# Substitutions in a minibinder against Immunity protein 26

The target was the bacterial Immunity protein 26.

Target sequence: MKRQRITEGAILEINIENEYFIYAQVLLKGLGYAFFDYKSKDKIKKLNDLLECKVLFIIAVYDDVVTKGVWKKIGKLPIRHDLLIQPMKFIQDPYDFNKCELYDPNTGEVTPATKGECTNLERAAVWEANHVEDRIKDYYLGRPNVWVERLKLK

Starting minibinder, 66 residues: MDAQLFIRRLKSGRLLYIVRFEGEPKPKIFRTIDEARAFAAANPDRVELTPLEPLPSGSEEAEAEQ

Predicted structure:
């Protein structure tokens, strides 16, 4: 089986416990993945349906999720205008919770920030595929996800 | 678990995977996520591989690039 290449705009099909499928898109420069609020027991037939979906979250995932075929590349879509620039992430010092920074996933820049500026942001982290799948499963079950809880602003 | 795990981005853009054990003077440093995964698997009582965060600016590990 050939390895999959990481391609901007690629659509990834993610099988959740053989119960349903969800979909993600590789963003510009391969610098992150958007996960769509689309859940179906059947494989998607019209990729364009994803263009109208809300985005659940945008995070970094280790590249081997694609290159080793953990998530199946099934096609490609243009990246929506609202996904061309990823939102800021926060970094918080593990010893001084008031020492915070903003991380720009688009540029890699880090700038000092107050805790207040971090309140509604995702923590900067690189995720494993199985942790992402657990996060998605917990979302659709309406329950907290252990990794999301651990990564909240302290 | 008595380890803290971090990612450090080098000036080249490459990532290092840093494991710091409580009470030990030197961290373990890996150049690939597969090495960090293998180390965690070999040390299940000490290391849990979680979503990994970037090191804060000014940390000693961030400055140990050389």
């Amino acid at each position: 089986m050939k390895r999959q290449r990481i391609t901007e705009g690629a659509i990834l099909e993610i099988n959740i416990e053989n119960e349903y499928f969800i979909y993600a898109q590789v963003l510009l420069k391969g610098l992150g993945y958007a996960f769509f609020d689309y859940k179906s027991k059947d494989k998607i037939k019209k990729l364009n349906d994803l263009l109208e979906c809300k985005v659940l979250f945008i995070i970094a995932v280790y590249d081997d999720v694609v290159t080793k075929g953990v998530w199946k590349k099934i096609g490609k879509l243009p990246i929506r205008h609202d996904l061309l620039i990823q939102p800021m992430k926060f970094i918080q010092d593990p010893y001084d919770f008031n020492k915070c920074e903003l991380y720009d996933p688009n540029t890699g820049e880090v700038t000092p920030a107050t805790k207040g500026e971090c309140t509604n942001l995702e923590r900067a982290a690189v995720w494993e595929a199985n942790h992402v799948e657990d996060r998605i499963k917990d979302y659709y079950l309406g329950r907290p996800n252990v990794w999301v809880e651990r990564l909240k602003l302290k | 678990m008595d380890a803290q795990l971090f990612i450090r981005r080098l000036k080249s853009g490459r990532l290092l995977y840093i494991v710091r054990f409580e009470g030990e003077p030197k961290p373990k440093i890996f150049r690939t996520i597969d090495e960090a995964r293998a180390f965690a698997a070999a040390n299940p009582d000490r290391v849990e591989l979680t979503p990994l965060e970037p090191l804060p600016s000014g940390s000693e590990e961030a400055e140990a690039e050389q």

All structures were computed, and every effect on binding is a judgment from a predicted interface, not a measurement.

## Loop position 56 and strand position 17

In step 1, P56H was predicted to weaken binding. The binder's loop residue Pro56 had rested against Asp93 and Pro94 of the target, whereas the histidine variant could not be placed reliably. Proline restricts the backbone and offers a compact nonpolar ring, and either property may have helped seat this loop. The starting design remained the parent, the best design so far and the basis for the next substitution.

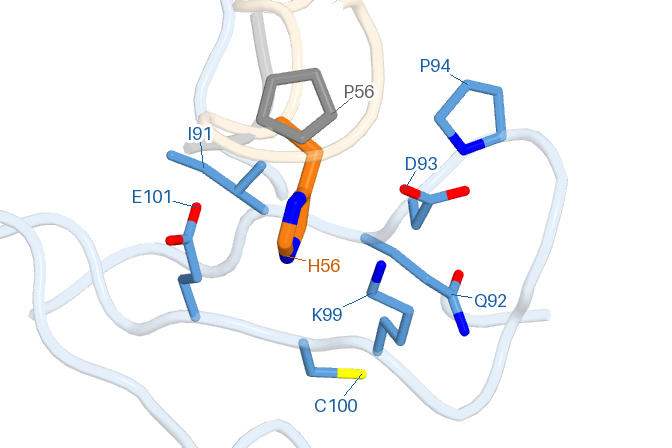
P56H near target Asp93 and Pro94, with the old side chain in gray, the new one in orange and target residues in blue. Dashes in these pictures mark polar contacts in a single prediction; the description keeps to bonds found in a majority of the models.

Step 2, Y17K, was predicted to impair binding and was discarded. Tyr17, on the binder's second strand, had contacted target Tyr62. With lysine, no dependable binding mode emerged. A flexible, charged chain is probably a poor substitute for an aromatic ring against this tyrosine.

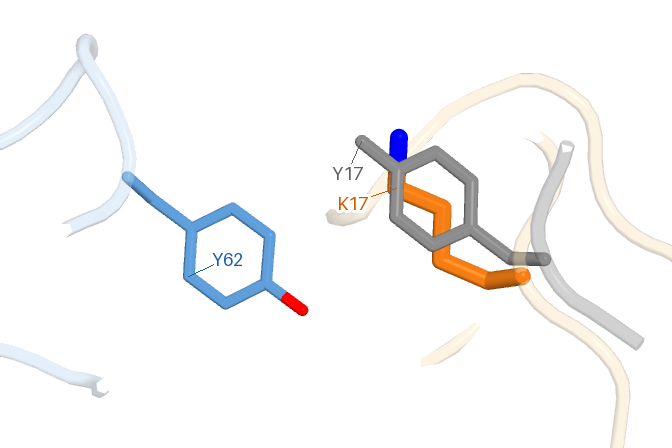
Y17K beside target Tyr62.

## Loop positions 48, 52 and 12

With E48R+L52I in step 3, the modelled interaction became much weaker, and the parent was retained. In the binder's loop, Glu48 had lain against target Trp147 and formed a salt bridge with Arg150, while Leu52 had made a backbone-to-backbone hydrogen bond with target Val126. The variant's position on the target was uncertain. Charge reversal near Arg150 and branching next to the bonded backbone were both plausible causes, which this step could not separate.

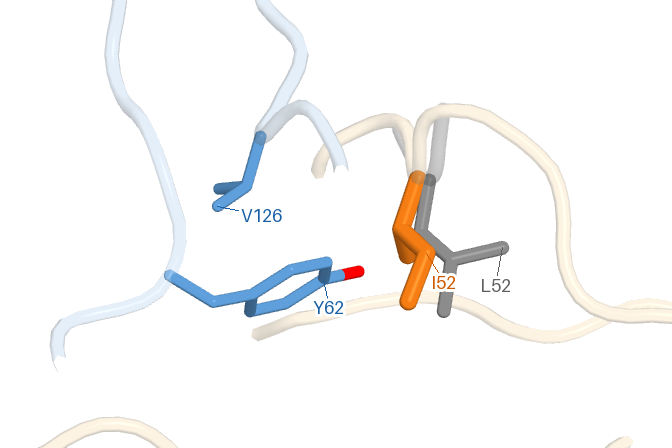
L52I with target Tyr62 and Val126.

Step 4 introduced S12N, which was predicted to improve binding. Neither serine nor asparagine at this binder loop position touched the target consistently, and a hydrogen bond from binder Gln4 to target Tyr95 disappeared. The contacts therefore did not explain the gain. The variant became the parent.

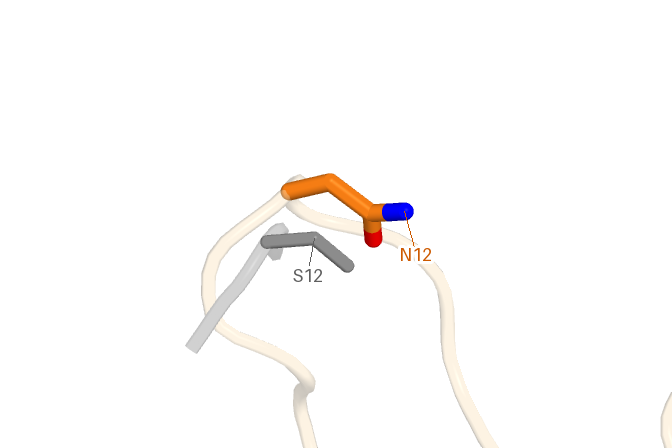
S12N, with no target residue close enough to be drawn.

## The helix and loop positions 48 and 52

In step 5, I33F+L52F was predicted to destabilize the complex severely and was not kept. Ile33, in the binder's helix, had packed against target Tyr62, and Leu52 had supplied the backbone bond to target Val126. No trustworthy arrangement was found with the two phenylalanines. Their larger, rigid rings may have crowded this region, although neither could be blamed individually.

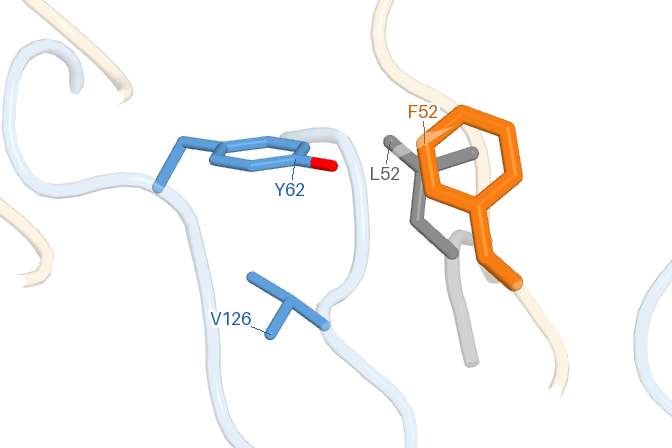
L52F with target Tyr62 and Val126.

R37I, in step 6, was predicted to weaken binding greatly. From the binder's helix, Arg37 had formed salt bridges with both Asp64 and Glu128 of the target, despite the like charge of target Lys68 nearby. Isoleucine is short and uncharged and can make neither bridge, and the variant had no well-defined placement. The paired acids thus appeared to need a long, positively charged partner, and Arg37 stayed.

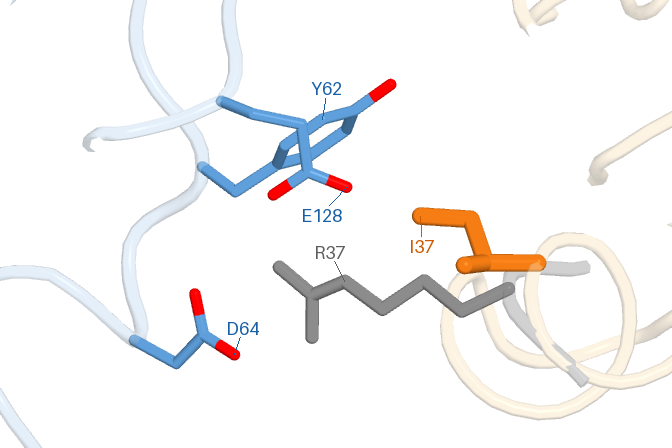
R37I laid onto the earlier design's pose, with target Tyr62, Asp64 and Glu128.

Step 7 made the substitution E48D, and the modelled interaction was far weaker. Aspartate preserved the charge of binder Glu48 but was one methylene shorter, and the complex could no longer be modelled with confidence. The longer chain probably allowed glutamate to lie along target Trp147 and still reach Arg150. Negative charge alone was not enough, and the parent was unchanged.

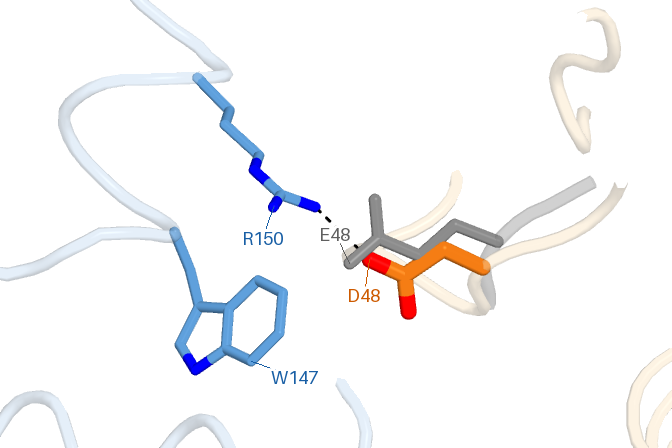
E48D beside target Trp147 and Arg150.

## The loop from position 48 to 57

In step 8, L49F+E53S was predicted to strengthen binding. Binder Leu49 had touched only Glu128 of the target, whereas phenylalanine also reached Tyr62. Binder Glu53 had packed against target Arg123 and Leu151 and formed a salt bridge with that arginine; serine instead made a hydrogen bond to the backbone of target Ala124. Binder Pro51 also gained contact with target His131 relative to the parent.

Broader aromatic packing, the short polar link or both may have outweighed the lost salt bridge. The two substitutions were carried forward together.

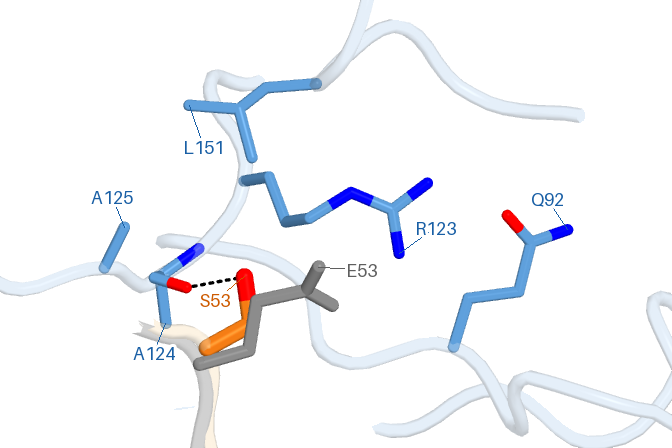
E53S with target Arg123, Ala124 and Leu151.

Step 9, F49V, was predicted to impair binding, so Phe49 was retained. Valine still touched target Glu128, and its backbone formed a hydrogen bond with target His131. However, both position 49 and binder Tyr17 lost contact with target Tyr62. The small side chain probably filled this part of the interface less well than a ring, and the new bond did not appear to compensate.

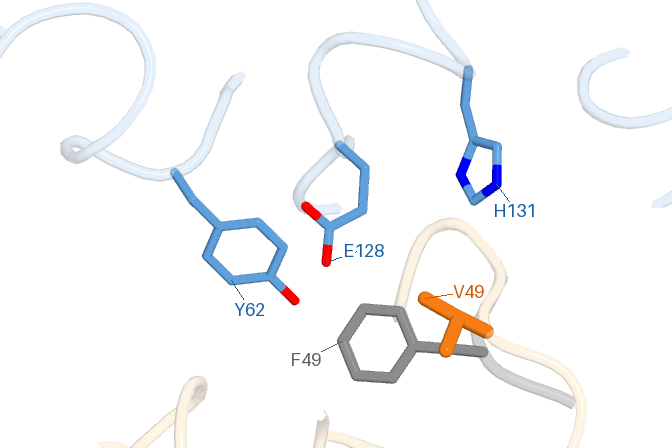
F49V among target Tyr62, Glu128 and His131.

Made on its own in step 10, E48R was predicted to destabilize the complex substantially. Binder Glu48's packing against target Trp147 and its salt bridge with Arg150 were both lost, leaving the new arginine close to the positive charge of Arg150. Attraction had presumably turned into repulsion. This substitution could have accounted for the result of step 3, though that did not show L52I to be harmless. It was not kept.

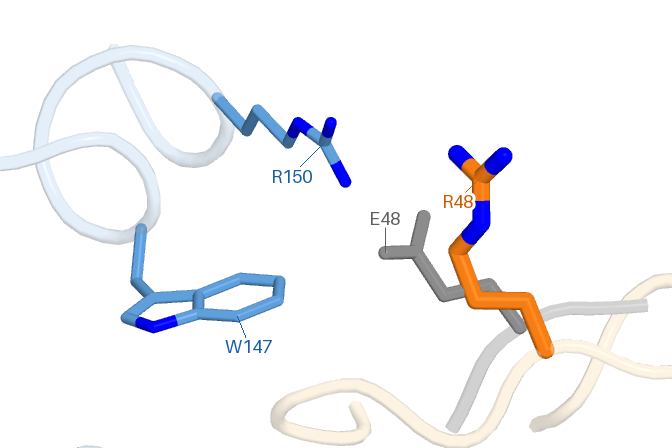
E48R facing target Trp147 and Arg150.

With S57H in step 11, predicted binding was essentially unchanged. Binder Ser57 had hydrogen-bonded to target Glu101 through both its backbone and its side chain. Histidine kept both links, added a backbone bond to target Lys99 and packed against target Val110. Neighboring binder Pro56 also picked up contacts with target Gln92, Lys99 and Glu101. These additions brought no clear benefit, and the parent kept its serine.

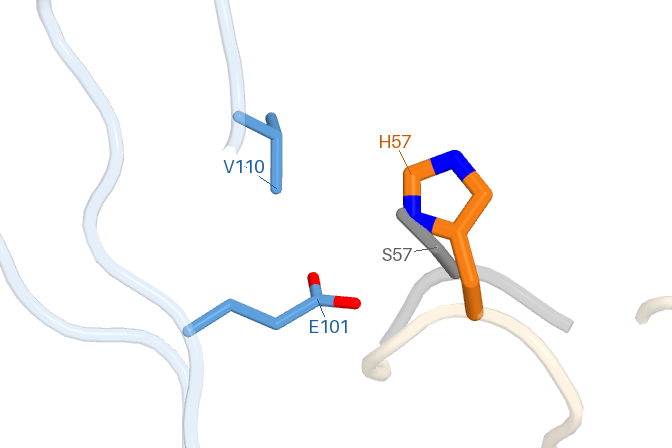
S57H with target Glu101 and Val110.

## Helix positions 33 and 34 and the first strand

In step 12, I33E+D34E was predicted to impair binding severely and was discarded. Binder Ile33 had provided a nonpolar contact with target Tyr62, while binder Asp34 already sat near the like charge of target Asp64. The variant could not be positioned with any certainty. Replacing a hydrophobic contact with a charge, and lengthening the adjacent acid near an acidic patch, could each have been costly; their effects were not separated.

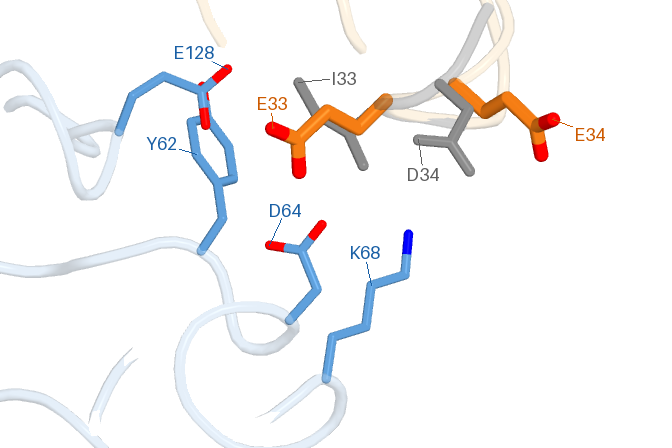
I33E+D34E laid onto the earlier design's pose, with target Tyr62, Asp64, Lys68 and Glu128.

The modelled interaction became weaker with F6L in step 13, and Phe6 stayed. On the binder's first strand, leucine contacted target Pro94 just as phenylalanine had, and binder Pro56 gained contact with target Gln92. No lost contact accounted for the decline. One possibility is that a flat aromatic face fitted the proline ring better than a branched aliphatic chain.

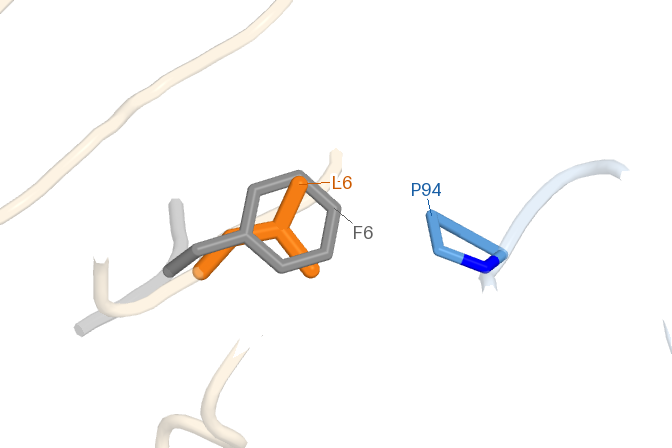
F6L against target Pro94.

## Loop positions 49 and 52

Step 14, F49Y, was predicted to stabilize the complex. Binder Phe49 had packed against target Tyr62 and Glu128. Tyrosine gave up the Tyr62 contact but kept the packing on Glu128 and added a hydrogen bond to it. It also packed against target His131 and bonded to that residue through its backbone.

Valine had made the same backbone bond, so the gain more likely came from an aromatic ring bearing a hydroxyl that could engage the acid. This variant became the parent.

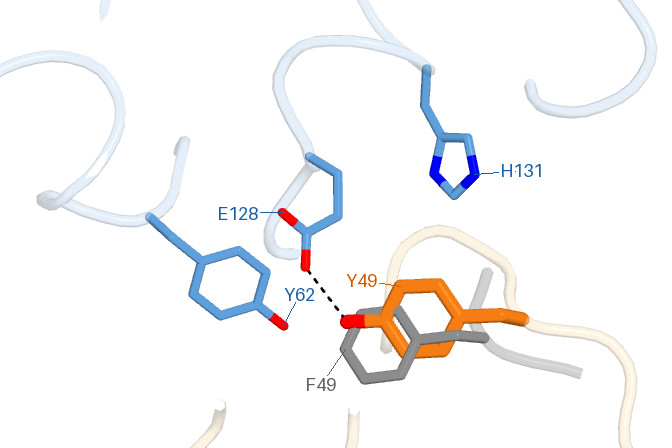
F49Y among target Tyr62, Glu128 and His131.

In step 15, Y49L+L52D was predicted to weaken binding sharply and was not adopted. The pair removed the binder ring and hydroxyl that had engaged target Glu128 and His131, and placed a charge on the binder residue whose backbone bonded to target Val126. No reliable binding mode remained. Leucine at 49 had been compatible with a modelled complex in earlier parents, which cast suspicion on Asp52 without isolating its effect.

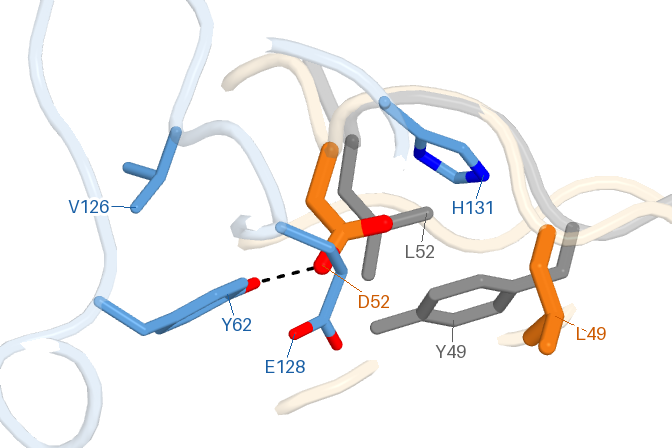
Y49L+L52D with target Tyr62, Val126, Glu128 and His131.

With L52V alone in step 16, the modelled interaction was much weaker, and Leu52 was retained. The binder's backbone hydrogen bond to target Val126 persisted, so the observed contacts in the model did not explain the loss. Valine is shorter than leucine and branches closer to the backbone, which may have altered local packing or loop shape. A need for leucine's particular shape would also fit the isoleucine, phenylalanine and aspartate variants, although each of those carried a second substitution.

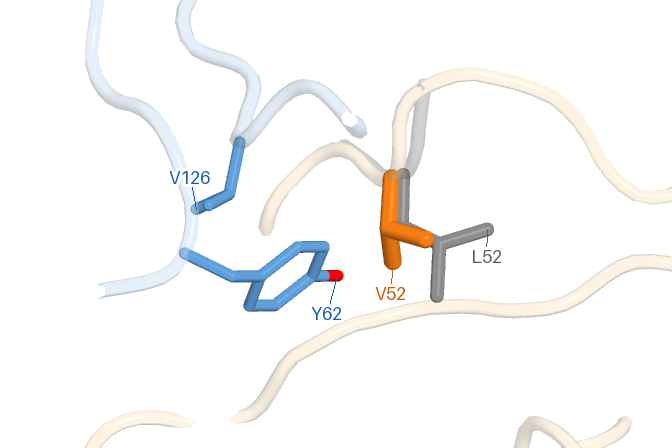
L52V with target Tyr62 and Val126.

## The resulting interface

The best design was the product of step 14 and differed from the start by S12N+L49Y+E53S. It was predicted to bind much more strongly than the starting design, and its interface was modelled with confidence.

Final sequence: MDAQLFIRRLKNGRLLYIVRFEGEPKPKIFRTIDEARAFAAANPDRVEYTPLSPLPSGSEEAEAEQ

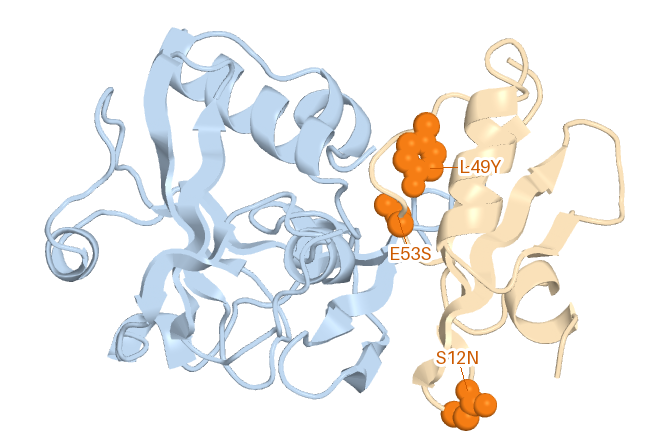
The whole final complex, with the target in pale blue, the binder in pale orange and the side chains that differ from the start as orange spheres.

The predictions favor a binder whose loop from 48 to 57 runs along the target with closely matched side chains. Position 48 calls for glutamate, long enough to pack against target Trp147 and pair with Arg150. Tyrosine is preferred at 49, against target Glu128 and His131, and leucine at 52, where the backbone bonds to target Val126. Proline is favored over histidine at 56, near target Asp93, while serine or histidine at 57 can engage target Glu101. Serine at 53 was favored only as part of a pair, and the predicted benefit of Asn12 remained unexplained. Binder Pro51 and Pro54 also contributed packing but were never varied.

Outside this loop, the predictions favor arginine at binder position 37 to bridge target Asp64 and Glu128, and phenylalanine at 6 against target Pro94. They also support keeping Tyr17 and Ile33 near target Tyr62, although the evidence for Ile33 came only from paired substitutions.

The changes they disfavor are reversing or shortening the acid at 48, removing the charge at 37, replacing Tyr17 with lysine, and shrinking the side chains at 6, 49 or 52. Chemical similarity was no safeguard, since E48D and L52V both carried large predicted penalties, and extra contacts alone did not ensure stronger predicted binding.